# A nanobody against a Pedobacter helix-turn-helix protein

The target is the helix-turn-helix type 11 domain-containing protein from Pedobacter.

Target sequence: MNAMKVDLNRVITIDALIRQKATGSPDCLAEHLNISRRALFDTLNFMRVQLDAPIVYSKIRRTYTYQEHGSFSFKYRKV

Starting nanobody, numbered sequentially along the chain: EVQLVESGGGLVQAGGSLRLSCAASGSISSIASRRWYRQAPGKQRELVASITASGRIDYVDSVKGRFTISRDNAENTLYLQMNSLKPEDTAVYYCWDLTGGPYATAYWGQGTQVTVSS

Computed backbone of the complex, before any changes:
Amino acid sequence: MNAMKVDLNRVITIDALIRQKATGSPDCLAEHLNISRRALFDTLNFMRVQLDAPIVYSKIRRTYTYQEHGSFSFKYRKV
Amino acid sequence: EVQLVESGGGLVQAGGSLRLSCAASGSISSIASRRWYRQAPGKQRELVASITASGRIDYVDSVKGRFTISRDNAENTLYLQMNSLKPEDTAVYYCWDLTGGPYATAYWGQGTQVTVSS
């Protein structure tokens, strides 16, 4: 990962759109989020590499999808 | 395009060990994540183990402490060391690579059979 910071709200929004199969193409998703293509690609890479999210682009569906269903947890948990 | 070839499967007694290999070839670009999946007869394919480009490793609970995923980036090879094998580990094991970038693509190997007899 390069030196850019990752916006947690952006990750949460992308996750929601992927689950709904509603991201569109890379350009559509970047436009929807009002961010640059580079910022989108950095965020997707963070999700894949640091969070192990299996984000695949489907040319047939014209959307990002998950290879299999899963979830993120961003809660502090009492142990 | 990336081609993945698994090897190292076979028939083994319960309690035994096997080491699976997955050799990657072709136009090898940035790889974000590499995984082992398995599919037993009549069941859905399930994730077994993963390793990301940053070195994050995860396992399904049923294999923790028995299986070890590793990689050799110089040889473009992914490994799965399987110890203390059980009959329920019997499956076809598949290698899976996910490329990075905006048009990330997943590539699958053809699979290698692992059979664990009781």

All structures and binding outcomes here are computed predictions, not laboratory measurements.

## CDR2 and its neighbors, around target V49 and D52

Is predicted binding worse or better with S50->R?

Worse than with the template, meaning the best design so far, which here is the starting nanobody. The binder's S50, in CDR2, hydrogen bonds to target D52. Arginine could in principle pair with that acid, but the mutant has no reliable pose, so the long side chain may simply not fit.

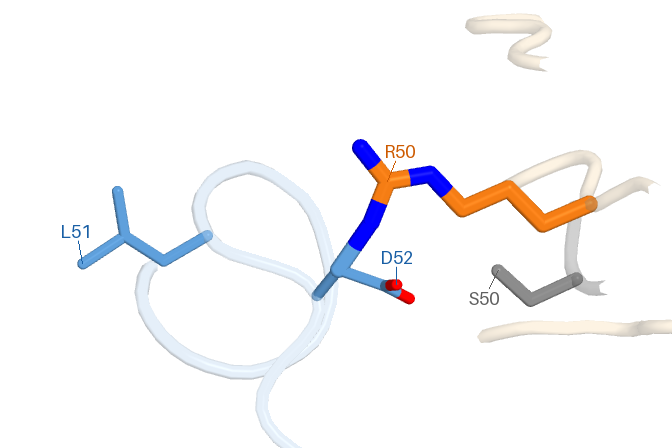
S50->R near target L51 and D52, with the old side chain in gray, the new one in orange and target residues in blue. Each close-up shows one of several predicted models, with close polar atoms joined by dashes; the discussion ignores those that don't recur across predictions.

Is S50->N + Y103->M a predicted improvement or a regression from the template?

A regression. The changes replace the serine that bonds to target D52 and the CDR3 ring that rests against target P26 and Y57. The mutant's placement is uncertain, and either change could be responsible.

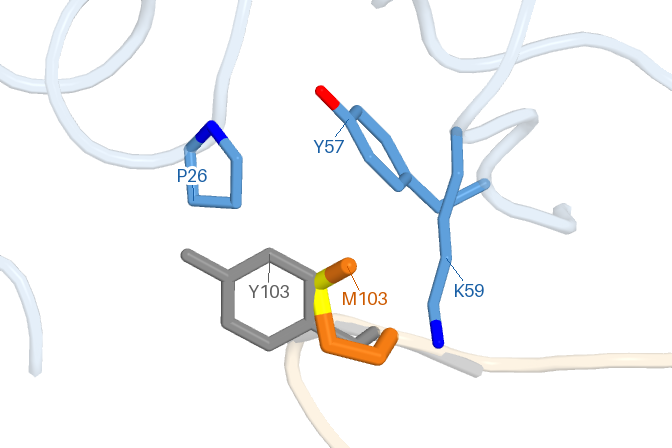
Y103->M with target P26, Y57 and K59.

Is predicted binding lost with T52->I?

Yes, it declines sharply. The binder's T52, in CDR2, lies against target V49 and D52 and hydrogen bonds to the V49 backbone. No dependable pose emerges with isoleucine, which is larger and lacks the hydroxyl. Either difference could matter.

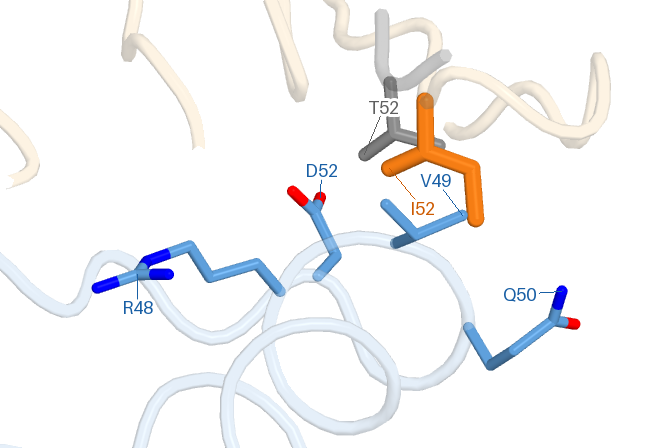
T52->I with target R48, V49, Q50 and D52.

Weaker or stronger in the prediction: the binder with S33->G + T52->F?

Much weaker. Glycine removes the CDR1 hydroxyl that bonds to target D52, and phenylalanine puts a bulky ring where the binder's threonine meets the target backbone. The pose is unresolved. The result fits a need for a small polar residue at binder position 52, though the glycine may contribute.

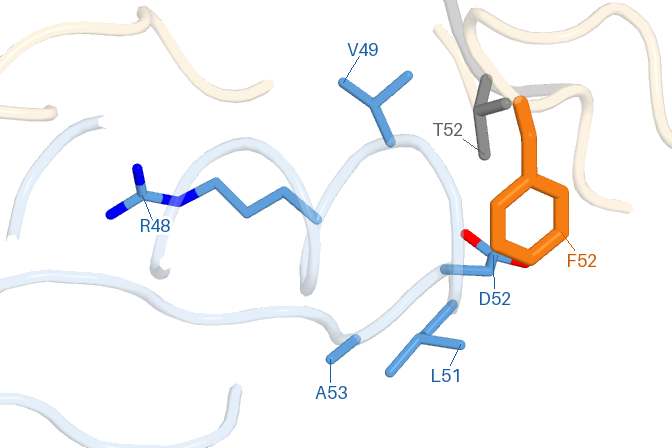
T52->F laid onto the template's pose, with target R48, V49, L51, D52 and A53.

Is the S50->H + W96->H mutant predicted to bind more strongly?

No, it appears to bind far more weakly. Besides the serine's bond to target D52, the template has W96 of CDR3 covering target P54 and Q67 and hydrogen bonding to Q67. Histidine is bulkier than the first and offers less surface than the second, but without a trustworthy pose their effects cannot be separated.

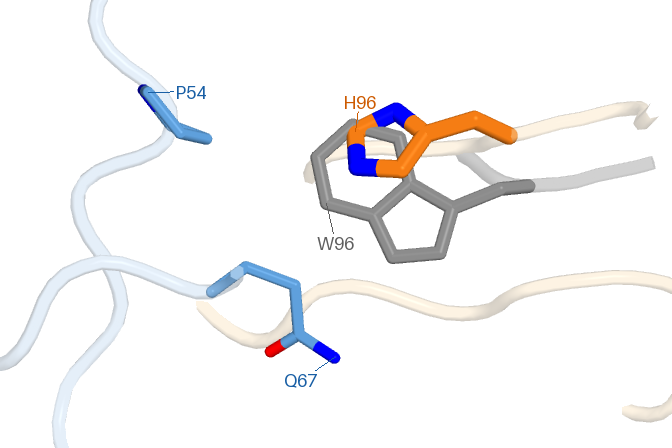
W96->H with target P54 and Q67.

## The surface around target R48 and D52

Is predicted binding worse or better with A32->V?

Neither; it is about the same, and the template keeps alanine. This CDR1 residue touches target R48, and valine also reaches target V49. Meanwhile, binder A53 loses its contact with V49 and binder S33 its bond to D52, so gains and losses may cancel.

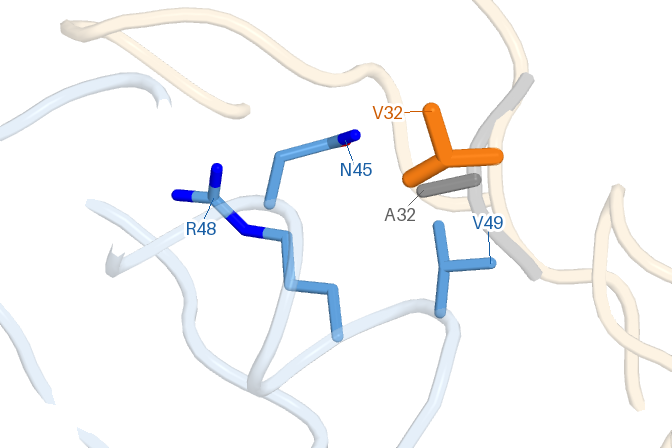
A32->V with target N45, R48 and V49.

In predicted binding, is D58->N an improvement or a regression?

An improvement, and the mutant becomes the template. The binder's D58, in CDR2, puts a negative charge close to target D52. Asparagine has nearly the same shape but is neutral, and it hydrogen bonds to D52, apparently turning repulsion into attraction. Binder R56 also gains packing and another hydrogen bond with target Q50, while binder S33 lets go of D52.

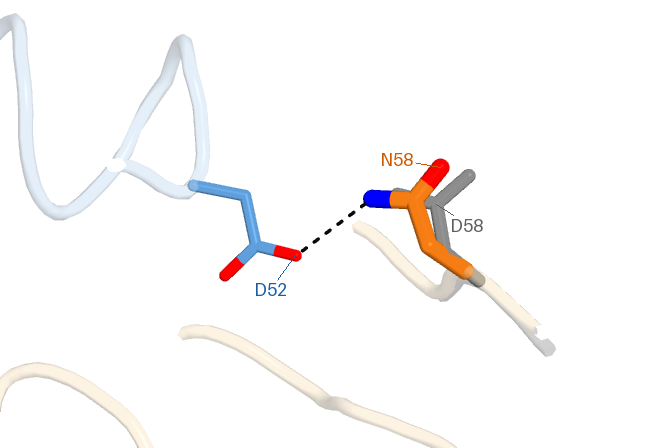
D58->N beside target D52.

## CDR3 against the target's helices

Is predicted binding lost with P102->L?

No, it is gained, and leucine is carried forward. The CDR3 proline contacts target P26 and F41. Leucine keeps both, along with the backbone hydrogen bond to target Y64, and extends to target R37 and L40. The longer nonpolar side chain probably fills this largely hydrophobic patch more completely.

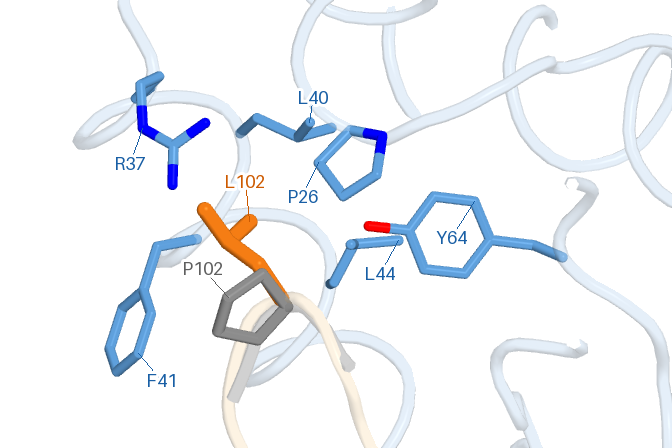
P102->L with target P26, R37, L40, F41, L44 and Y64.

## CDR1 and target D52

Weaker or stronger in the prediction: the binder with R35->L?

Far weaker. The binder's R35 forms salt bridges with target D52 and E68, hydrogen bonds to the D52 backbone and lies against P54. Leucine can supply neither the charge nor the hydrogen bond, which likely explains why the mutant finds no convincing pose.

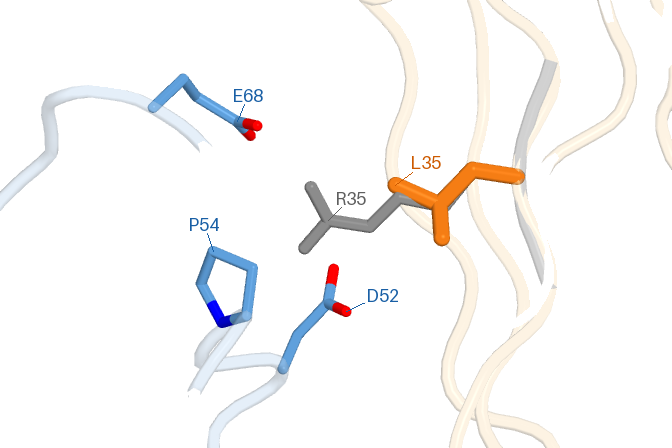
R35->L laid onto the template's pose, with target D52, P54 and E68.

Is the S33->N mutant predicted to bind more strongly?

No, it appears much weaker. The binder's serine now only grazes target D52, and asparagine merely brushes target R48, D52 and A53. The losses come elsewhere: binder R56 and W96 give up hydrogen bonds to target Q50 and Q67, and binder L98 leaves target I55. The larger residue may nudge the whole interface out of position.

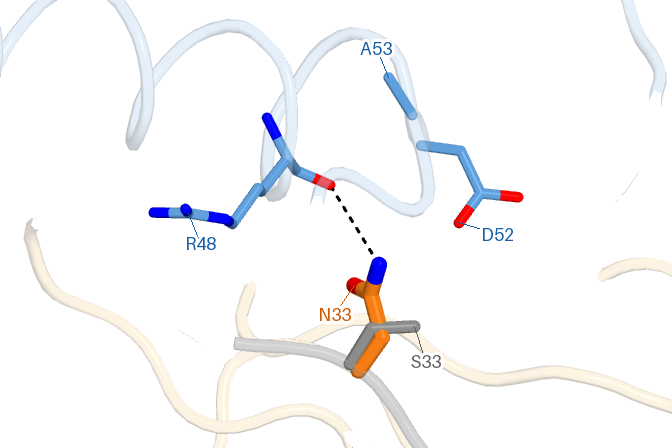
S33->N with target R48, D52 and A53.

## The target's strand and the adjoining surface

Is predicted binding worse or better with S54->A + A104->N?

Better, and both changes enter the template. In CDR2, alanine trades the serine's hydrogen bond to the target V49 backbone for nonpolar contact with V49. In CDR3, A104 has only a backbone bond to target Y57, whereas asparagine bonds to the backbones of target I55 and Y57 and both bonds to and leans on target R48.

Binder R56 loses its bond to the Q50 backbone, and binder L98 loses contact with target I55 and V56. The new contacts seem to outweigh this, but the gain belongs to the pair.

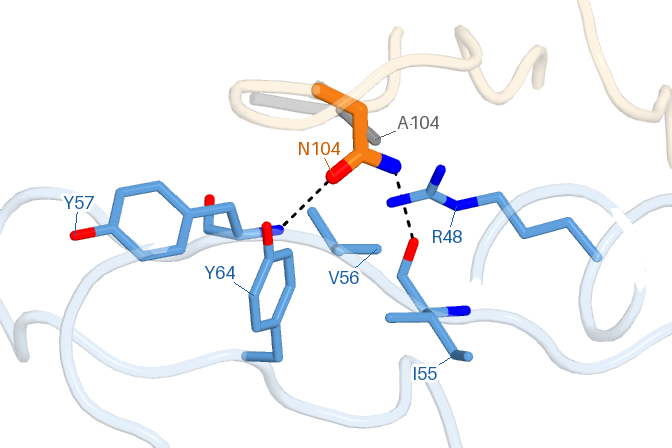
A104->N with target R48, I55, V56, Y57 and Y64.

Is S50->N + A106->L a predicted improvement or a regression?

A large regression. In CDR3, leucine contacts target V56 and Q67, where alanine only skims V56. But asparagine fails to keep the serine's bond to target D52, and binder R35 loses its salt bridge to that acid. Binder A54 and R56 also lose contact with target V49 and a bond to Q50, respectively. Disruption around D52 is a plausible cause, though neither change is isolated.

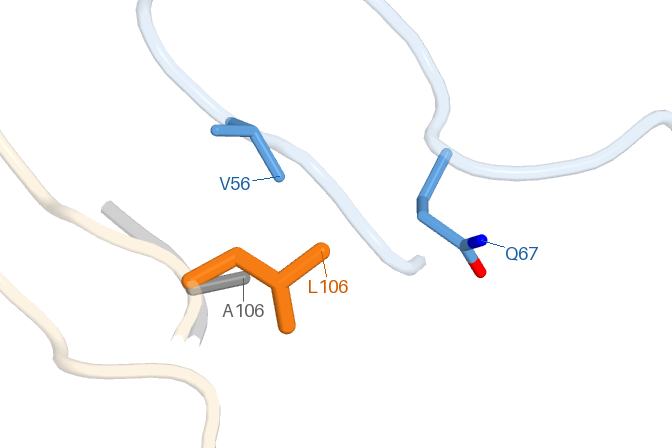
A106->L with target V56 and Q67.

Is predicted binding lost with R35->Y + L98->P?

Yes, it falls steeply, and no pose is dependable. Tyrosine cannot form the arginine's salt bridges to target D52 and E68. Proline replaces a CDR3 leucine nestled against target R48 and P54 and may also distort the loop. Given the earlier R35->L result, losing the arginine could be enough.

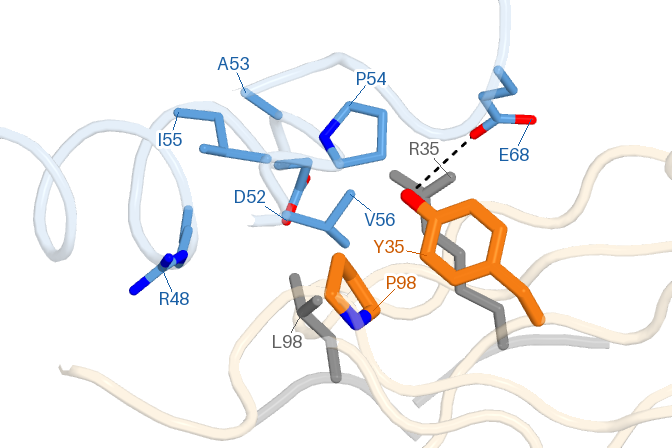
R35->Y + L98->P with target R48, D52, A53, P54, I55, V56 and E68.

Weaker or stronger in the prediction: the binder with Y103->E?

Much weaker. The binder's tyrosine offers a broad, flat face to target P26 and Y57, and glutamate replaces it with a flexible, charged side chain. The mutant cannot be placed with confidence, which suggests that the ring's packing matters.

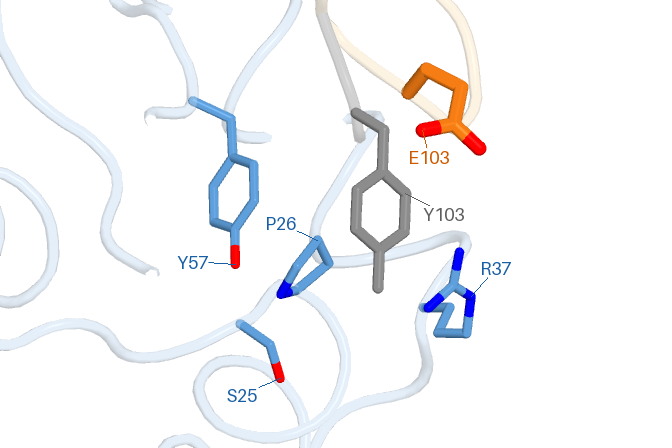
Y103->E with target S25, P26, R37 and Y57.

Is the L98->R mutant predicted to bind more strongly?

No, it appears far weaker. Arginine keeps the leucine's contacts with target R48 and P54 and adds hydrogen bonds to the target backbone at R48, A53 and I55. Binder R56, W96 and N104 gain interactions too. However, the new positive charge sits close to target R48, and binder A32, A53 and A54 lose their packing against R48 or V49. Repulsion and poorer fit probably cost more than the added bonds return.

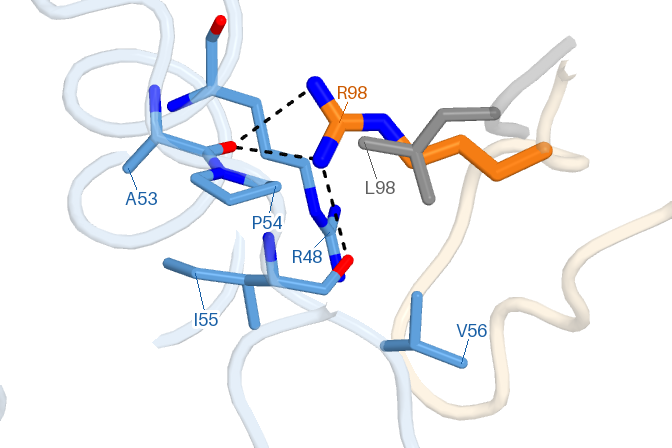
L98->R with target R48, A53, P54, I55 and V56.

## CDR2 and the tip of CDR3

Is predicted binding worse or better with S50->I + G100->A?

Worse. Isoleucine presses against target D52 but cannot hydrogen bond to it as serine does. Binder R56 picks up the salt bridge to D52 that R35 loses, and binder T52 and A53 lose packing against target D52 and V49, respectively. In CDR3, glycine grazes target R48, and alanine only brushes R48 and N45. The contacts point toward position 50 without ruling out the alanine.

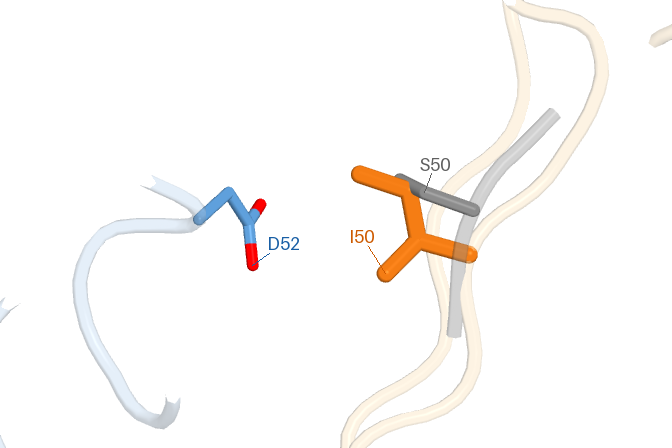
S50->I beside target D52.

Is A54->S + L102->P a predicted improvement or a regression?

A large regression. Both changes restore starting residues. Serine regains its bond to the target V49 backbone in place of the alanine's packing, and binder R56 again bonds to the Q50 backbone. Proline no longer reaches target R37 and L40. The restored hydrogen bonds evidently do not compensate for the lost nonpolar contact.

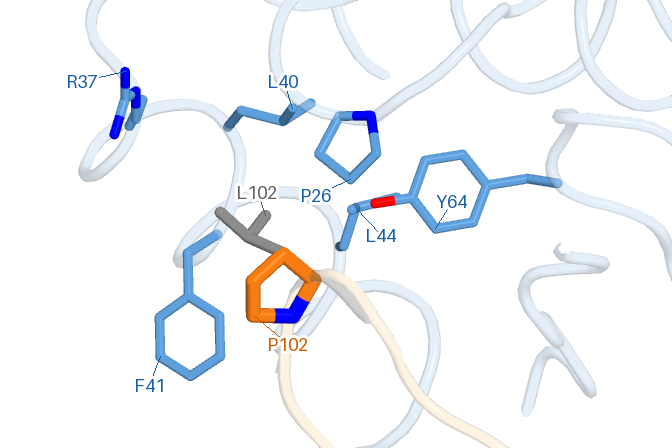
L102->P, from the double mutant, with target P26, R37, L40, F41, L44 and Y64.

Is predicted binding lost with A53->G + L102->P?

Yes, it drops a long way. Without its methyl group, binder position 53 in CDR2 scarcely meets target V49, and glycine may also loosen the loop. Proline again gives up target R37 and L40, so packing thins at two separate sites.

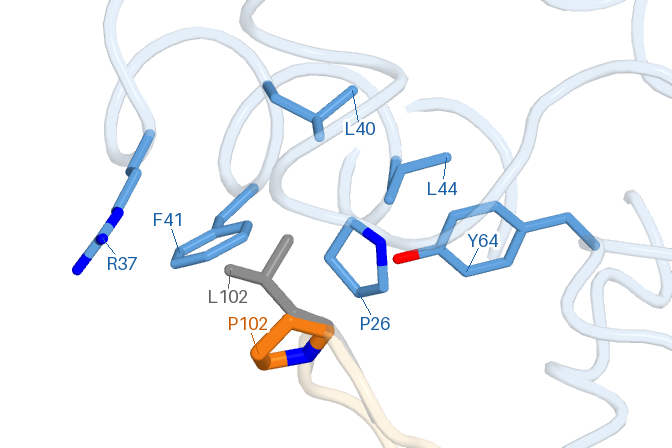
L102->P among target P26, R37, L40, F41, L44 and Y64.

Weaker or stronger in the prediction: the binder with L102->P alone?

Weaker. Proline holds on to target P26, F41 and the bond to Y64 but loses R37 and L40, supporting the value of leucine's reach. The decline is smaller than in the two preceding mutants, which suggests that binder A53 and A54 each help, probably through their contact with target V49.

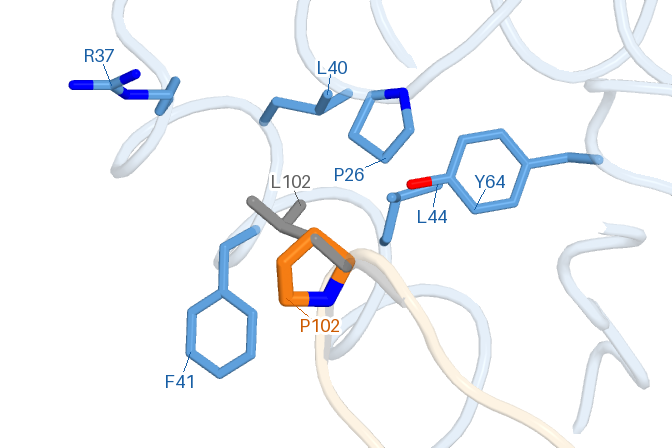
L102->P with target P26, R37, L40, F41, L44 and Y64.

## What this target wants from a binder

The best design carries S54->A + D58->N + P102->L + A104->N. It has a confidently modelled interface and is predicted to bind far better than the starting nanobody.

Final sequence: EVQLVESGGGLVQAGGSLRLSCAASGSISSIASRRWYRQAPGKQRELVASITAAGRINYVDSVKGRFTISRDNAENTLYLQMNSLKPEDTAVYYCWDLTGGLYNTAYWGQGTQVTVSS

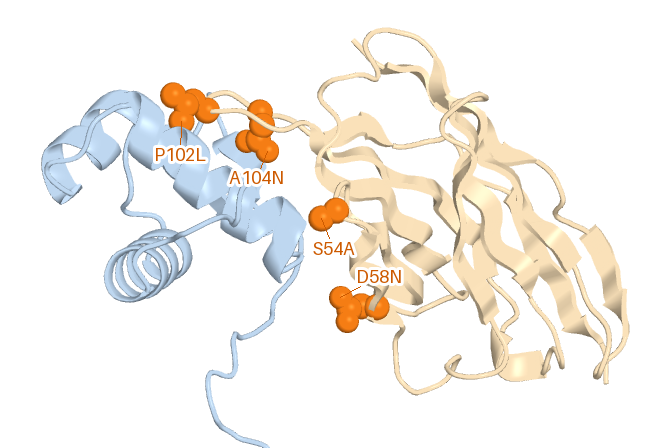
The final complex, with the target in pale blue, the binder in pale orange and side chains that differ from the start as orange spheres.

Around target D52 and E68, the predictions favor a positive charge and compact hydrogen bond donors: binder R35 bridging both acids, and S50 and N58 bonding to D52. Framework Y37, which no mutant alters, also bonds to E68. At target V49, they favor small residues, with binder T52 bonding to the backbone and A53 and A54 supplying nonpolar contact.

In CDR3, they favor leucine at 102 for the target's P26, R37, L40 and F41 patch, tyrosine at 103 against P26 and Y57, and uncharged leucine at 98 beside R48 and P54. N104 links target R48 to the strand backbone, and W96 covers P54 and Q67, although both are tested only in paired changes.

The predictions argue against a negative charge at binder position 58 or 103, a positive one at 98, larger side chains at 33, 50 or 52, and the loss of R35. Extra hydrogen bonds appear to be a poor trade when they bring like charges together or cost close packing.